Target, a KTSC domain-containing protein from Pseudomonadota: MSKLSAINMQQIESSQIHSIGHDSVSNTLAIRFKSKGEPAALYHYKNVSADEYAAFSGAESIGSHFYRNIKADTDRYPFQRINEKKDDE

Starting binder, a nanobody: DVQLVESGGGLVQPGGSLRLSCAASGFISSIMDMGWFRQAPGKEREFIGAIMVRSGSTYYAVSEKGRFTISRDNSKNTLYLQMNSLRPEDTAVYYCAAAKNPFTAPGDAGYDYWGQGTLVTVSS

Computed backbone of the complex, before any changes:
């Protein structure tokens, strides 16, 4: 099954992150990053509980929370870039 | 602006070890993360791991856990990749990259500066 039903995303105010989402069944955090100010690659981070997502999504700076608490801990939060498009080129 | 130069690539036998270096120069005070990537023939470039320059924290793609170690010498502005237990499928061009913005993706789209690459060939 594809990821199912794409994870619902909410747009946020951040210089580097466009939108975030969470699937509590799979404990998957979804982050769409920006590139040159535009929405760009989508990443999934595993093992992010609903409580952890609540802390992340409610942080004063979501980008800073990601950098300090999630990005560096790949043993706890393994990640994958999701291939959404291809290149038609 | 920022220049990155990799070195240390070469031919090595399976089971061997190799240390790559990446010397950074130019406006290096702007760099927040430095990382290593590789691209094997016919494949897409893949993230190996990175270091957060300010804290020294390192992080890795899951597939490389345990064999590769990233470190940085702040006094020389040089990033290292220590590769152990090398296998033929590690054959690739290895790239050093640097990012100015700390809140970016771990993959290549988050990196602003790239070196030219250094070839590592693992073959008996």
């Amino acid at each position: 099954m594809s990821k199912l039903s794409a994870i619902n995303m909410q747009q946020i105010e951040s210089s580097q992150i466009h939108s975030i989402g969470h699937d509590s069944v799979s404990n998957t955090l979804a982050i769409r990053f920006k590139s040159k100010g535009e929405p760009a690659a989508l990443y999934h981070y595993k093992n992010v509980s609903a409580d952890e997502y609540a802390a992340f999504s409610g942080a004063e700076s979501i980008g800073s929370h990601f950098y300090r608490n999630i990005k560096a801990d790949t043993d706890r939060y393994p990640f994958q870039r999701i291939n959404e498009k291809k290149d038609d080129e | 602006d920022v220049q990155l130069v990799e070195s240390g690539g070469g031919l090595v036998q399976p089971g061997g070890s190799l240390r790559l270096s990446c010397a950074a120069s130019g406006f290096i005070s702007s760099i927040m993360d430095m990382g290593w990537f590789r691209q094997a023939p016919g494949k897409e470039r893949e993230f190996i791991g990175a270091i957060m320059v300010r804290s020294g924290s390192t992080y890795y793609a899951v597939s490389e856990k345990g064999r590769f170690t990233i470190s940085r010498d702040n006094s020389k502005n040089t990033l290292y990749l220590q590769m152990n237990s090398l296998r033929p499928e590690d054959t690739a061009v290895y790239y050093c990259a640097a990012a100015k913005n700390p809140f970016t993706a771990p993959g290549d789209a988050g990196y602003d500066y790239w070196g030219q690459g250094t070839l590592v060939t693992v073959s008996s």

The site spanned a target helix carrying Y67, K71 and A72, strands carrying F33, Y43 and F79, and loop residues including Q16, T74 and D75. The nanobody's CDR3 reached from Q16 and the helix across to the aromatic strand residues. CDR1 and CDR2 met the helix, while the framework touched target T74, D75, P78 and F79. Numbering is sequential along each chain, with no antibody scheme.

All structures and binding outcomes here were computed, and none were measured. Each variant was built from, and compared with, the best design so far, called the reference.

## Variant 1: F103V

If I had to sum up the prediction for F103V in a word, it'd be worse. In CDR3, F103 had rested against target Q16, G63, S64 and Y67. With F103->V, no reliable bound pose emerged, perhaps because valine branches right beside the backbone and suited this loop poorly. The starting design remained the reference.

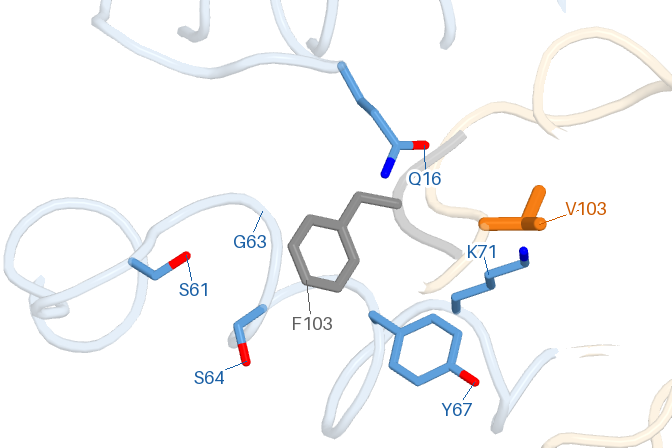
F103->V near target Q16, G63, S64 and Y67, with the old side chain gray, the new one orange and target residues blue. Each close-up shows one of several predicted models, with close polar atoms joined by dashes; the description keeps to bonds found in a majority of the models.

## Variant 2: A109->E

The verdict on A109->E was improved predicted binding. This CDR3 alanine had only grazed target S35. Glutamate lay against target Y43, hydrogen-bonded to it and formed a salt bridge with R81, so its length and negative charge probably engaged partners that a methyl group could not. E109 was carried forward.

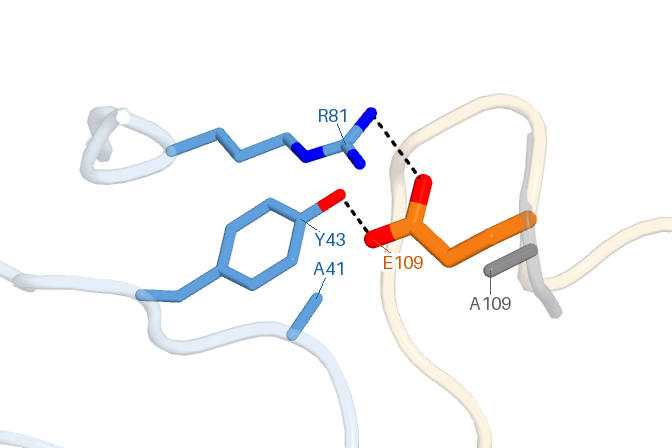
A109->E beside target A41, Y43 and R81.

## Variant 3: Y59->F, T104->F, E109->L

Against the reference, Y59->F, T104->F and E109->L together were predicted to be far worse. Y59 in CDR2 had touched target K71, A72 and T74, while T104 in CDR3 met Q16 and K71. Leucine could not reproduce E109's polar bonds to target Y43 and R81. With three mutations and no dependable pose, the blame could not be divided.

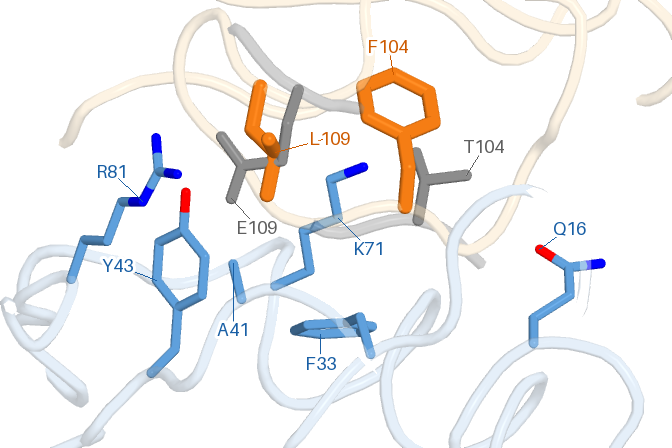
T104->F and E109->L with target Q16, Y43, K71 and R81.

## Variant 4: M52->W, T58->V, P106->V

In brief, the prediction for M52->W, T58->V and P106->V was far worse. In CDR2, M52 had leaned on target Y67, K71 and A72, and T58 had skimmed A72. P106 in CDR3 had nestled against target F33, Y43 and F79. The variant could not be placed reliably; tryptophan's bulk or the loss of proline's ring may have contributed.

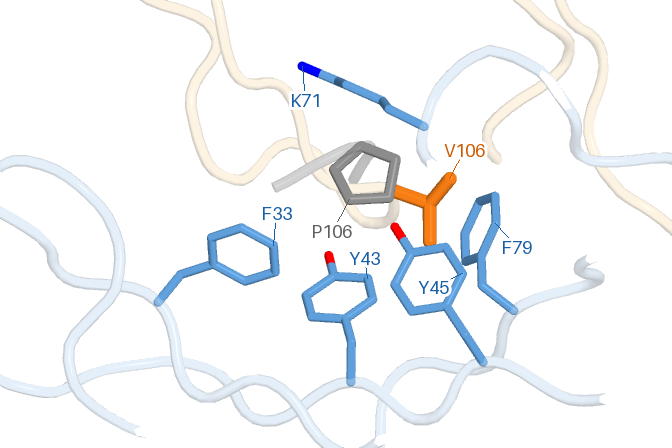
P106->V laid onto the earlier pose, with target F33, Y43 and F79.

## Variant 5: F103->I

The computed verdict on F103->I was greatly reduced binding. The ring that had covered target Q16, G63, S64 and Y67 was gone, and the pose again became uncertain. Isoleucine shares valine's branch at the beta carbon, which suggested that shape mattered more here than simply being hydrophobic.

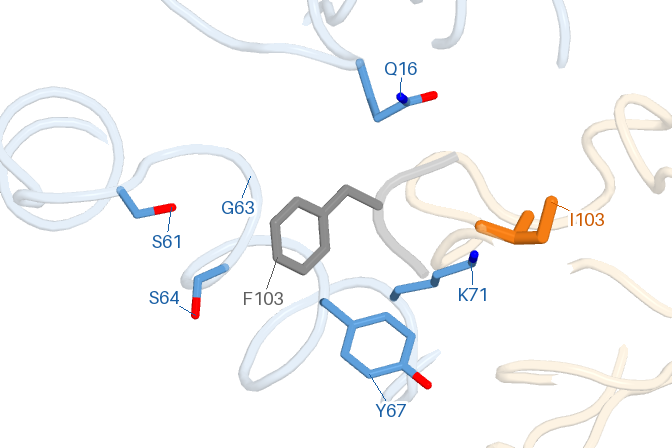
F103->I laid onto the earlier pose, near target Q16, G63, S64 and Y67.

## Variant 6: F103->Q

Compared with the reference, F103->Q was predicted to bind better. Glutamine still touched target Q16 and G63 but gave up S64 and Y67, and binder D33 stopped packing against Y67. The contacts did not explain the gain, though a flexible polar chain without a beta branch may have fitted more easily. Q103 joined the reference.

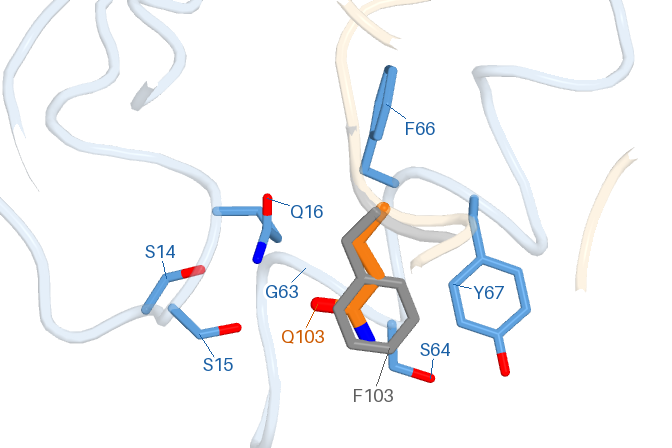
F103->Q among target Q16, G63, S64 and Y67.

## Variant 7: N101->K

Summed up, N101->K was far worse in the prediction. This CDR3 asparagine had sat against target Q16, whereas lysine found no lasting partner. Losing that contact may have loosened this end of the loop, and N101 stayed.

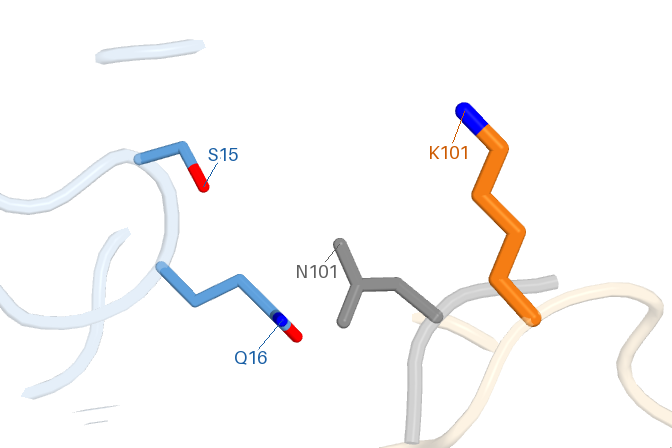
N101->K near target S15 and Q16.

## Variant 8: D33->E

The verdict on D33->E was weaker predicted binding. Either acid at this CDR1 position formed a salt bridge with target K71, and the variant even added a hydrogen bond from binder Q103 to target S64. The contacts offered no clear cause, although glutamate's extra length may have been awkward.

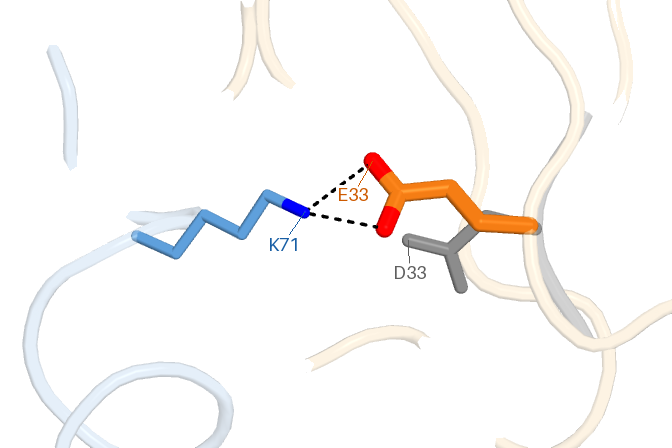
D33->E beside target K71.

## Variant 9: Y111->F

Relative to the reference, Y111->F was computed to be about equivalent. Neither ring at this CDR3 position made steady contact with the target, so the hydroxyl seemed dispensable. Elsewhere, binder Y59 gained a hydrogen bond to target K71 and lost its packing against A72. The mutation was not kept.

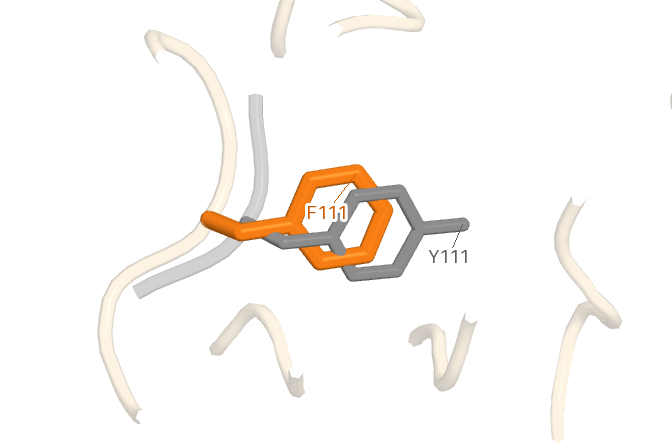
Y111->F, with no target residue close enough to draw.

## Variant 10: N101->R, Q103->G, T104->G

My one word for the prediction on N101->R, Q103->G and T104->G would be better. Within CDR3, R101 held the contact with target Q16 that lysine had lost, so positive charge alone was unlikely to have been lysine's problem. G103 only brushed the surface around target Q16 and the helix. G104 gave up Q16 but retained the backbone hydrogen bond to target K71.

Target Y67 gained a backbone hydrogen bond with binder M32 and packing from D33. Meanwhile, binder K65 lost its salt bridge to target D75, and P102 its backbone bond to K71. The glycines may have let the loop settle differently, but no mutation could take sole credit. All three were carried forward.

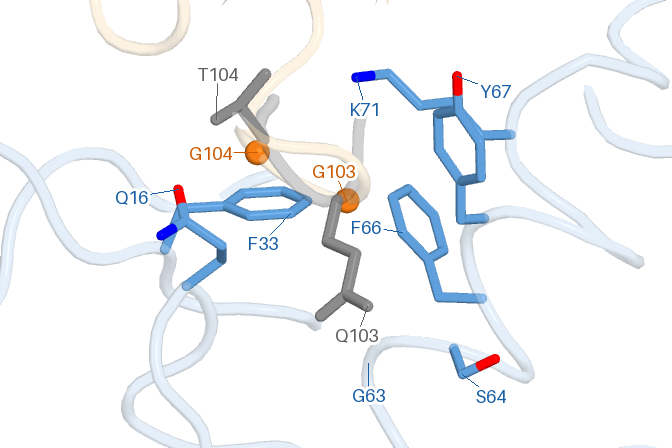
Q103->G and T104->G near target Q16, G63, Y67 and K71.

## Variant 11: G107->K, E109->L

The modelled verdict on G107->K with E109->L was much weaker binding. In CDR3, G107 had made a backbone hydrogen bond to target Y43, and E109 had engaged A41, Y43 and R81. No convincing pose remained. Crowding from lysine and removal of the acid facing R81 were both plausible causes.

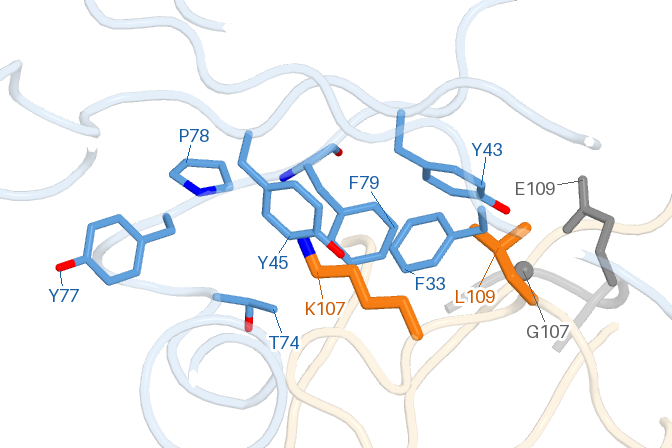
G107->K and E109->L laid onto the earlier pose, with target F33, Y43, Y45 and F79.

## Variant 12: G107->P

Set against the reference, G107->P was predicted to be far worse. Proline touched target K71 and F79 in place of glycine's backbone bond to Y43. The backbone bond to K71 shifted from binder G104 to A105, while binder A105 lost contact with target F33, and framework F47 with target F79. Proline restricts the backbone and lacks an amide hydrogen, so it probably reshaped the loop.

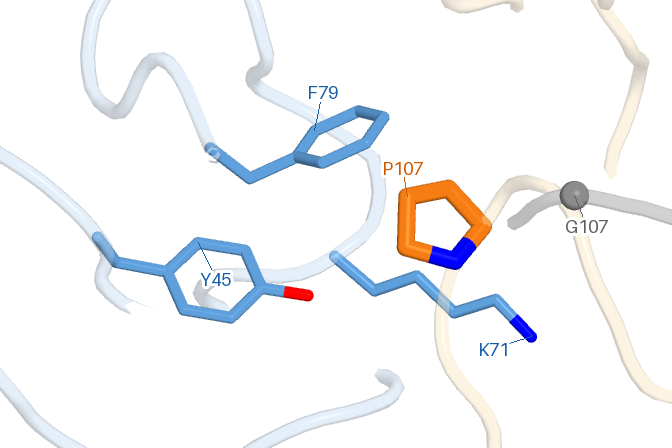
G107->P with target Y45, K71 and F79, the old binder laid onto the new pose.

## Variant 13: A105->D

In a word, the prediction for A105->D was worse. Aspartate preserved this CDR3 position's contacts with target F33 and Y43 and added a hydrogen bond to Y43. However, binder E109 lost its packing against target A41, its hydrogen bond to Y43 and its salt bridge with R81. The two acids may have competed around Y43, a cost apparently not repaid by new bonds from binder K65 and P102 to target D75 and Q16.

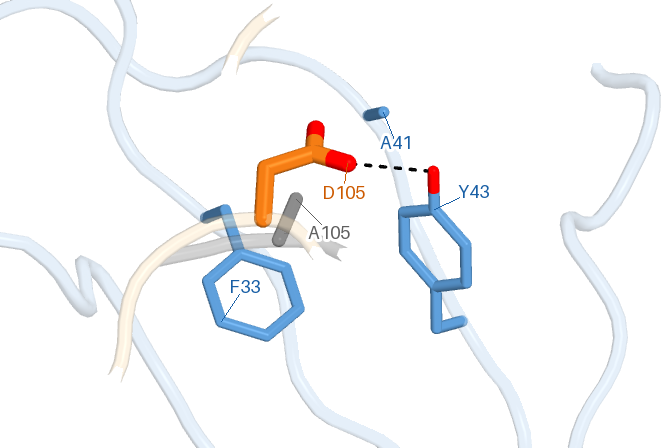
A105->D beside target F33, A41 and Y43.

## Variant 14: G104->T

The verdict on G104->T was essentially unchanged predicted binding. Restoring threonine kept the backbone bond to target K71, added another hydrogen bond to it and recovered contact with Q16. Binder K65 regained target D75, while E109 slipped off target A41. This reversal suggested that variant 10 owed its gain mainly to position 101, 103 or both. G104 stayed.

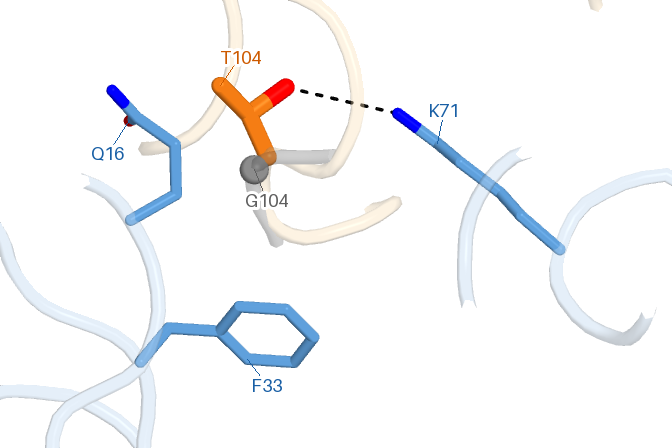
G104->T with target Q16, F33 and K71.

## Variant 15: P106->I, E109->W

Next to the reference, P106->I with E109->W was computed to be far worse. P106's compact ring had fitted against target F33, Y43 and F79, and E109 had paired with R81. Both replacements were bulkier and tryptophan offered no charge, so either could have accounted for the lack of a trustworthy pose.

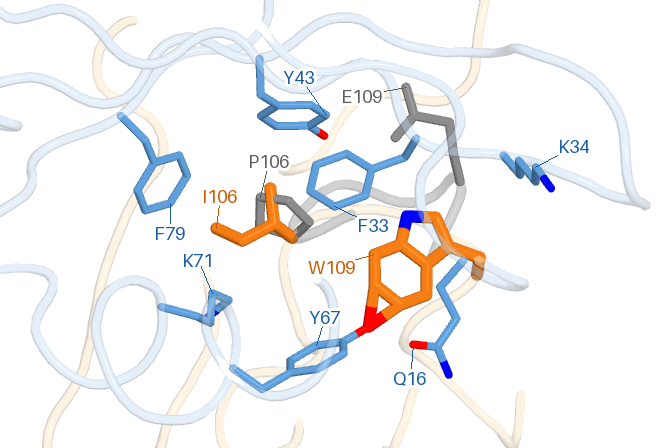
P106->I and E109->W near target F33, Y43 and F79.

## Variant 16: A99->E

If I had to give the prediction for A99->E one word, it'd be neutral. Neither residue at this CDR3 position held on to the target. Binder M32 gained packing against target Y67, and binder D33 lost its salt bridge with K71, suggesting that the bridge was not indispensable. The reference kept A99.

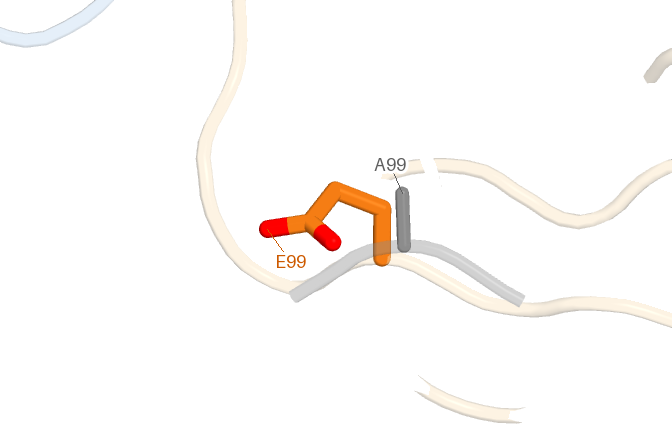
A99->E, with no target residue near enough to show.

## Variant 17: G103->V, E109->L

The computed verdict on G103->V plus E109->L was sharply reduced binding. Valine put a branched side chain where glycine had lain close to target Q16 and the helix, and leucine removed the acid that bonded to Y43 and R81. The pose was unresolved. Both substitutions had appeared in earlier losing variants, and their effects could not be separated here.

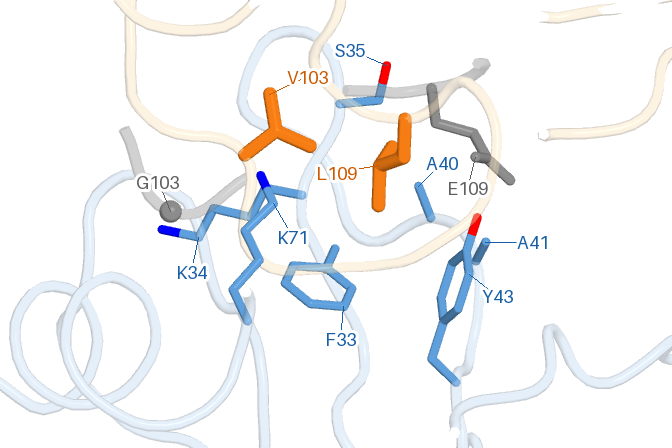
G103->V and E109->L laid onto the earlier pose, with target F33, A41, Y43 and K71.

## Variant 18: T58->Y, Y111->F

Against the reference, T58->Y with Y111->F was predicted to be better. Y58 in CDR2 only skimmed target A72, as threonine had, and position 111 still had no steady partner. Binder K65 recovered its salt bridge with target D75, while Y59 lost contact with target A72 and G107 lost its backbone bond to Y43. These shifts did not clearly explain the gain. Y111->F had been neutral in an earlier background, but T58->Y was never tried alone. Both were kept.

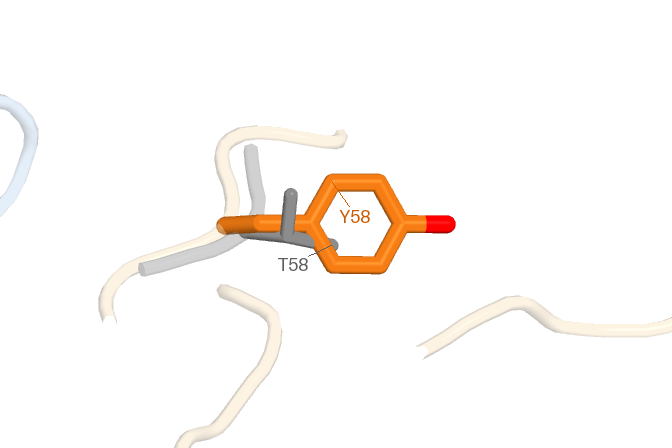
T58->Y, with no target residue within drawing range.

## Variant 19: M32->V, P106->L, E109->Q

Put briefly, the prediction for M32->V, P106->L and E109->Q was far worse. V32 in CDR1 made a backbone hydrogen bond to target Y67, which methionine had only grazed. L106 touched target K71 and F79 but abandoned F33 and Y43, and uncharged Q109 met S35 instead of A41, Y43 and R81.

Binder Y59 and G107 recovered their earlier contacts, but Y60 lost its backbone bond to target T74 and R101 left Q16. The retreat from the target's strands seemed the likeliest cause, though no mutation was isolated.

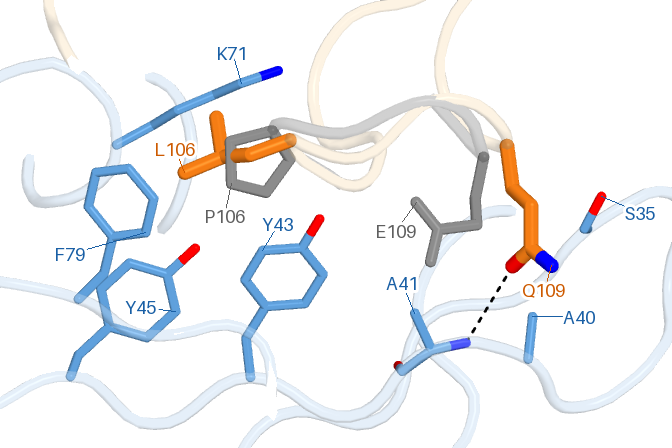
P106->L and E109->Q with target S35, A41, Y43, K71 and F79.

## What this target wants from a binder

The best design overall was variant 18: DVQLVESGGGLVQPGGSLRLSCAASGFISSIMDMGWFRQAPGKEREFIGAIMVRSGSYYYAVSEKGRFTISRDNSKNTLYLQMNSLRPEDTAVYYCAAAKRPGGAPGDEGFDYWGQGTLVTVSS

It carried T58->Y, N101->R, F103->G, T104->G, A109->E and Y111->F, and was predicted to bind far better than the start, with a confidently modelled interface.

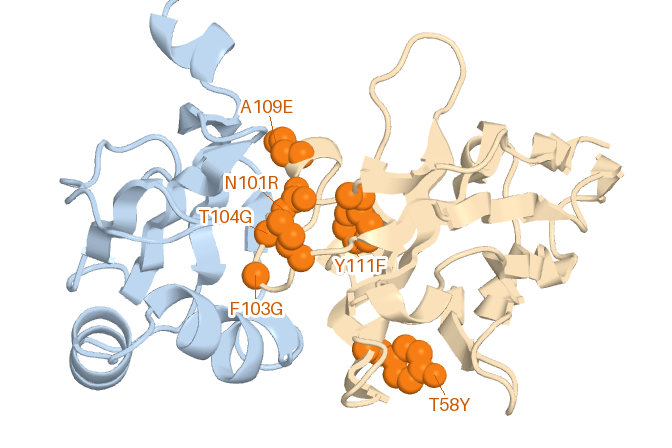
The final complex, with the target pale blue, the binder pale orange and side chains that differ from the start as orange spheres.

The predictions favored compact, nonpolar A105 and P106 against the target's aromatic strand residues, with glutamate at binder position 109 reaching target Y43 and R81. Every variant that replaced P106 or E109 fared far worse, although each carried other mutations too. Earlier in CDR3, they favored a residue at 101 that stayed against target Q16, and glutamine at 103 or, alongside R101 and G104, glycine. Either glycine or threonine at 104 supplied the backbone bond to target K71.

Around that loop, the best design retained D33, M52, Y59 and P102 against the target helix, offering an acid for K71 and nonpolar surface for packing. Framework F47, Y60, V62 and K65 met target F79, T74, P78 and D75 respectively, but were never varied.

On the binder, the predictions disfavored beta-branched residues at 103, lysine at 101, aspartate at 105, proline at 107 and a longer acid at 33. Added contacts alone did not ensure better predicted binding, particularly when they came at the expense of the hold on target Y43 and R81.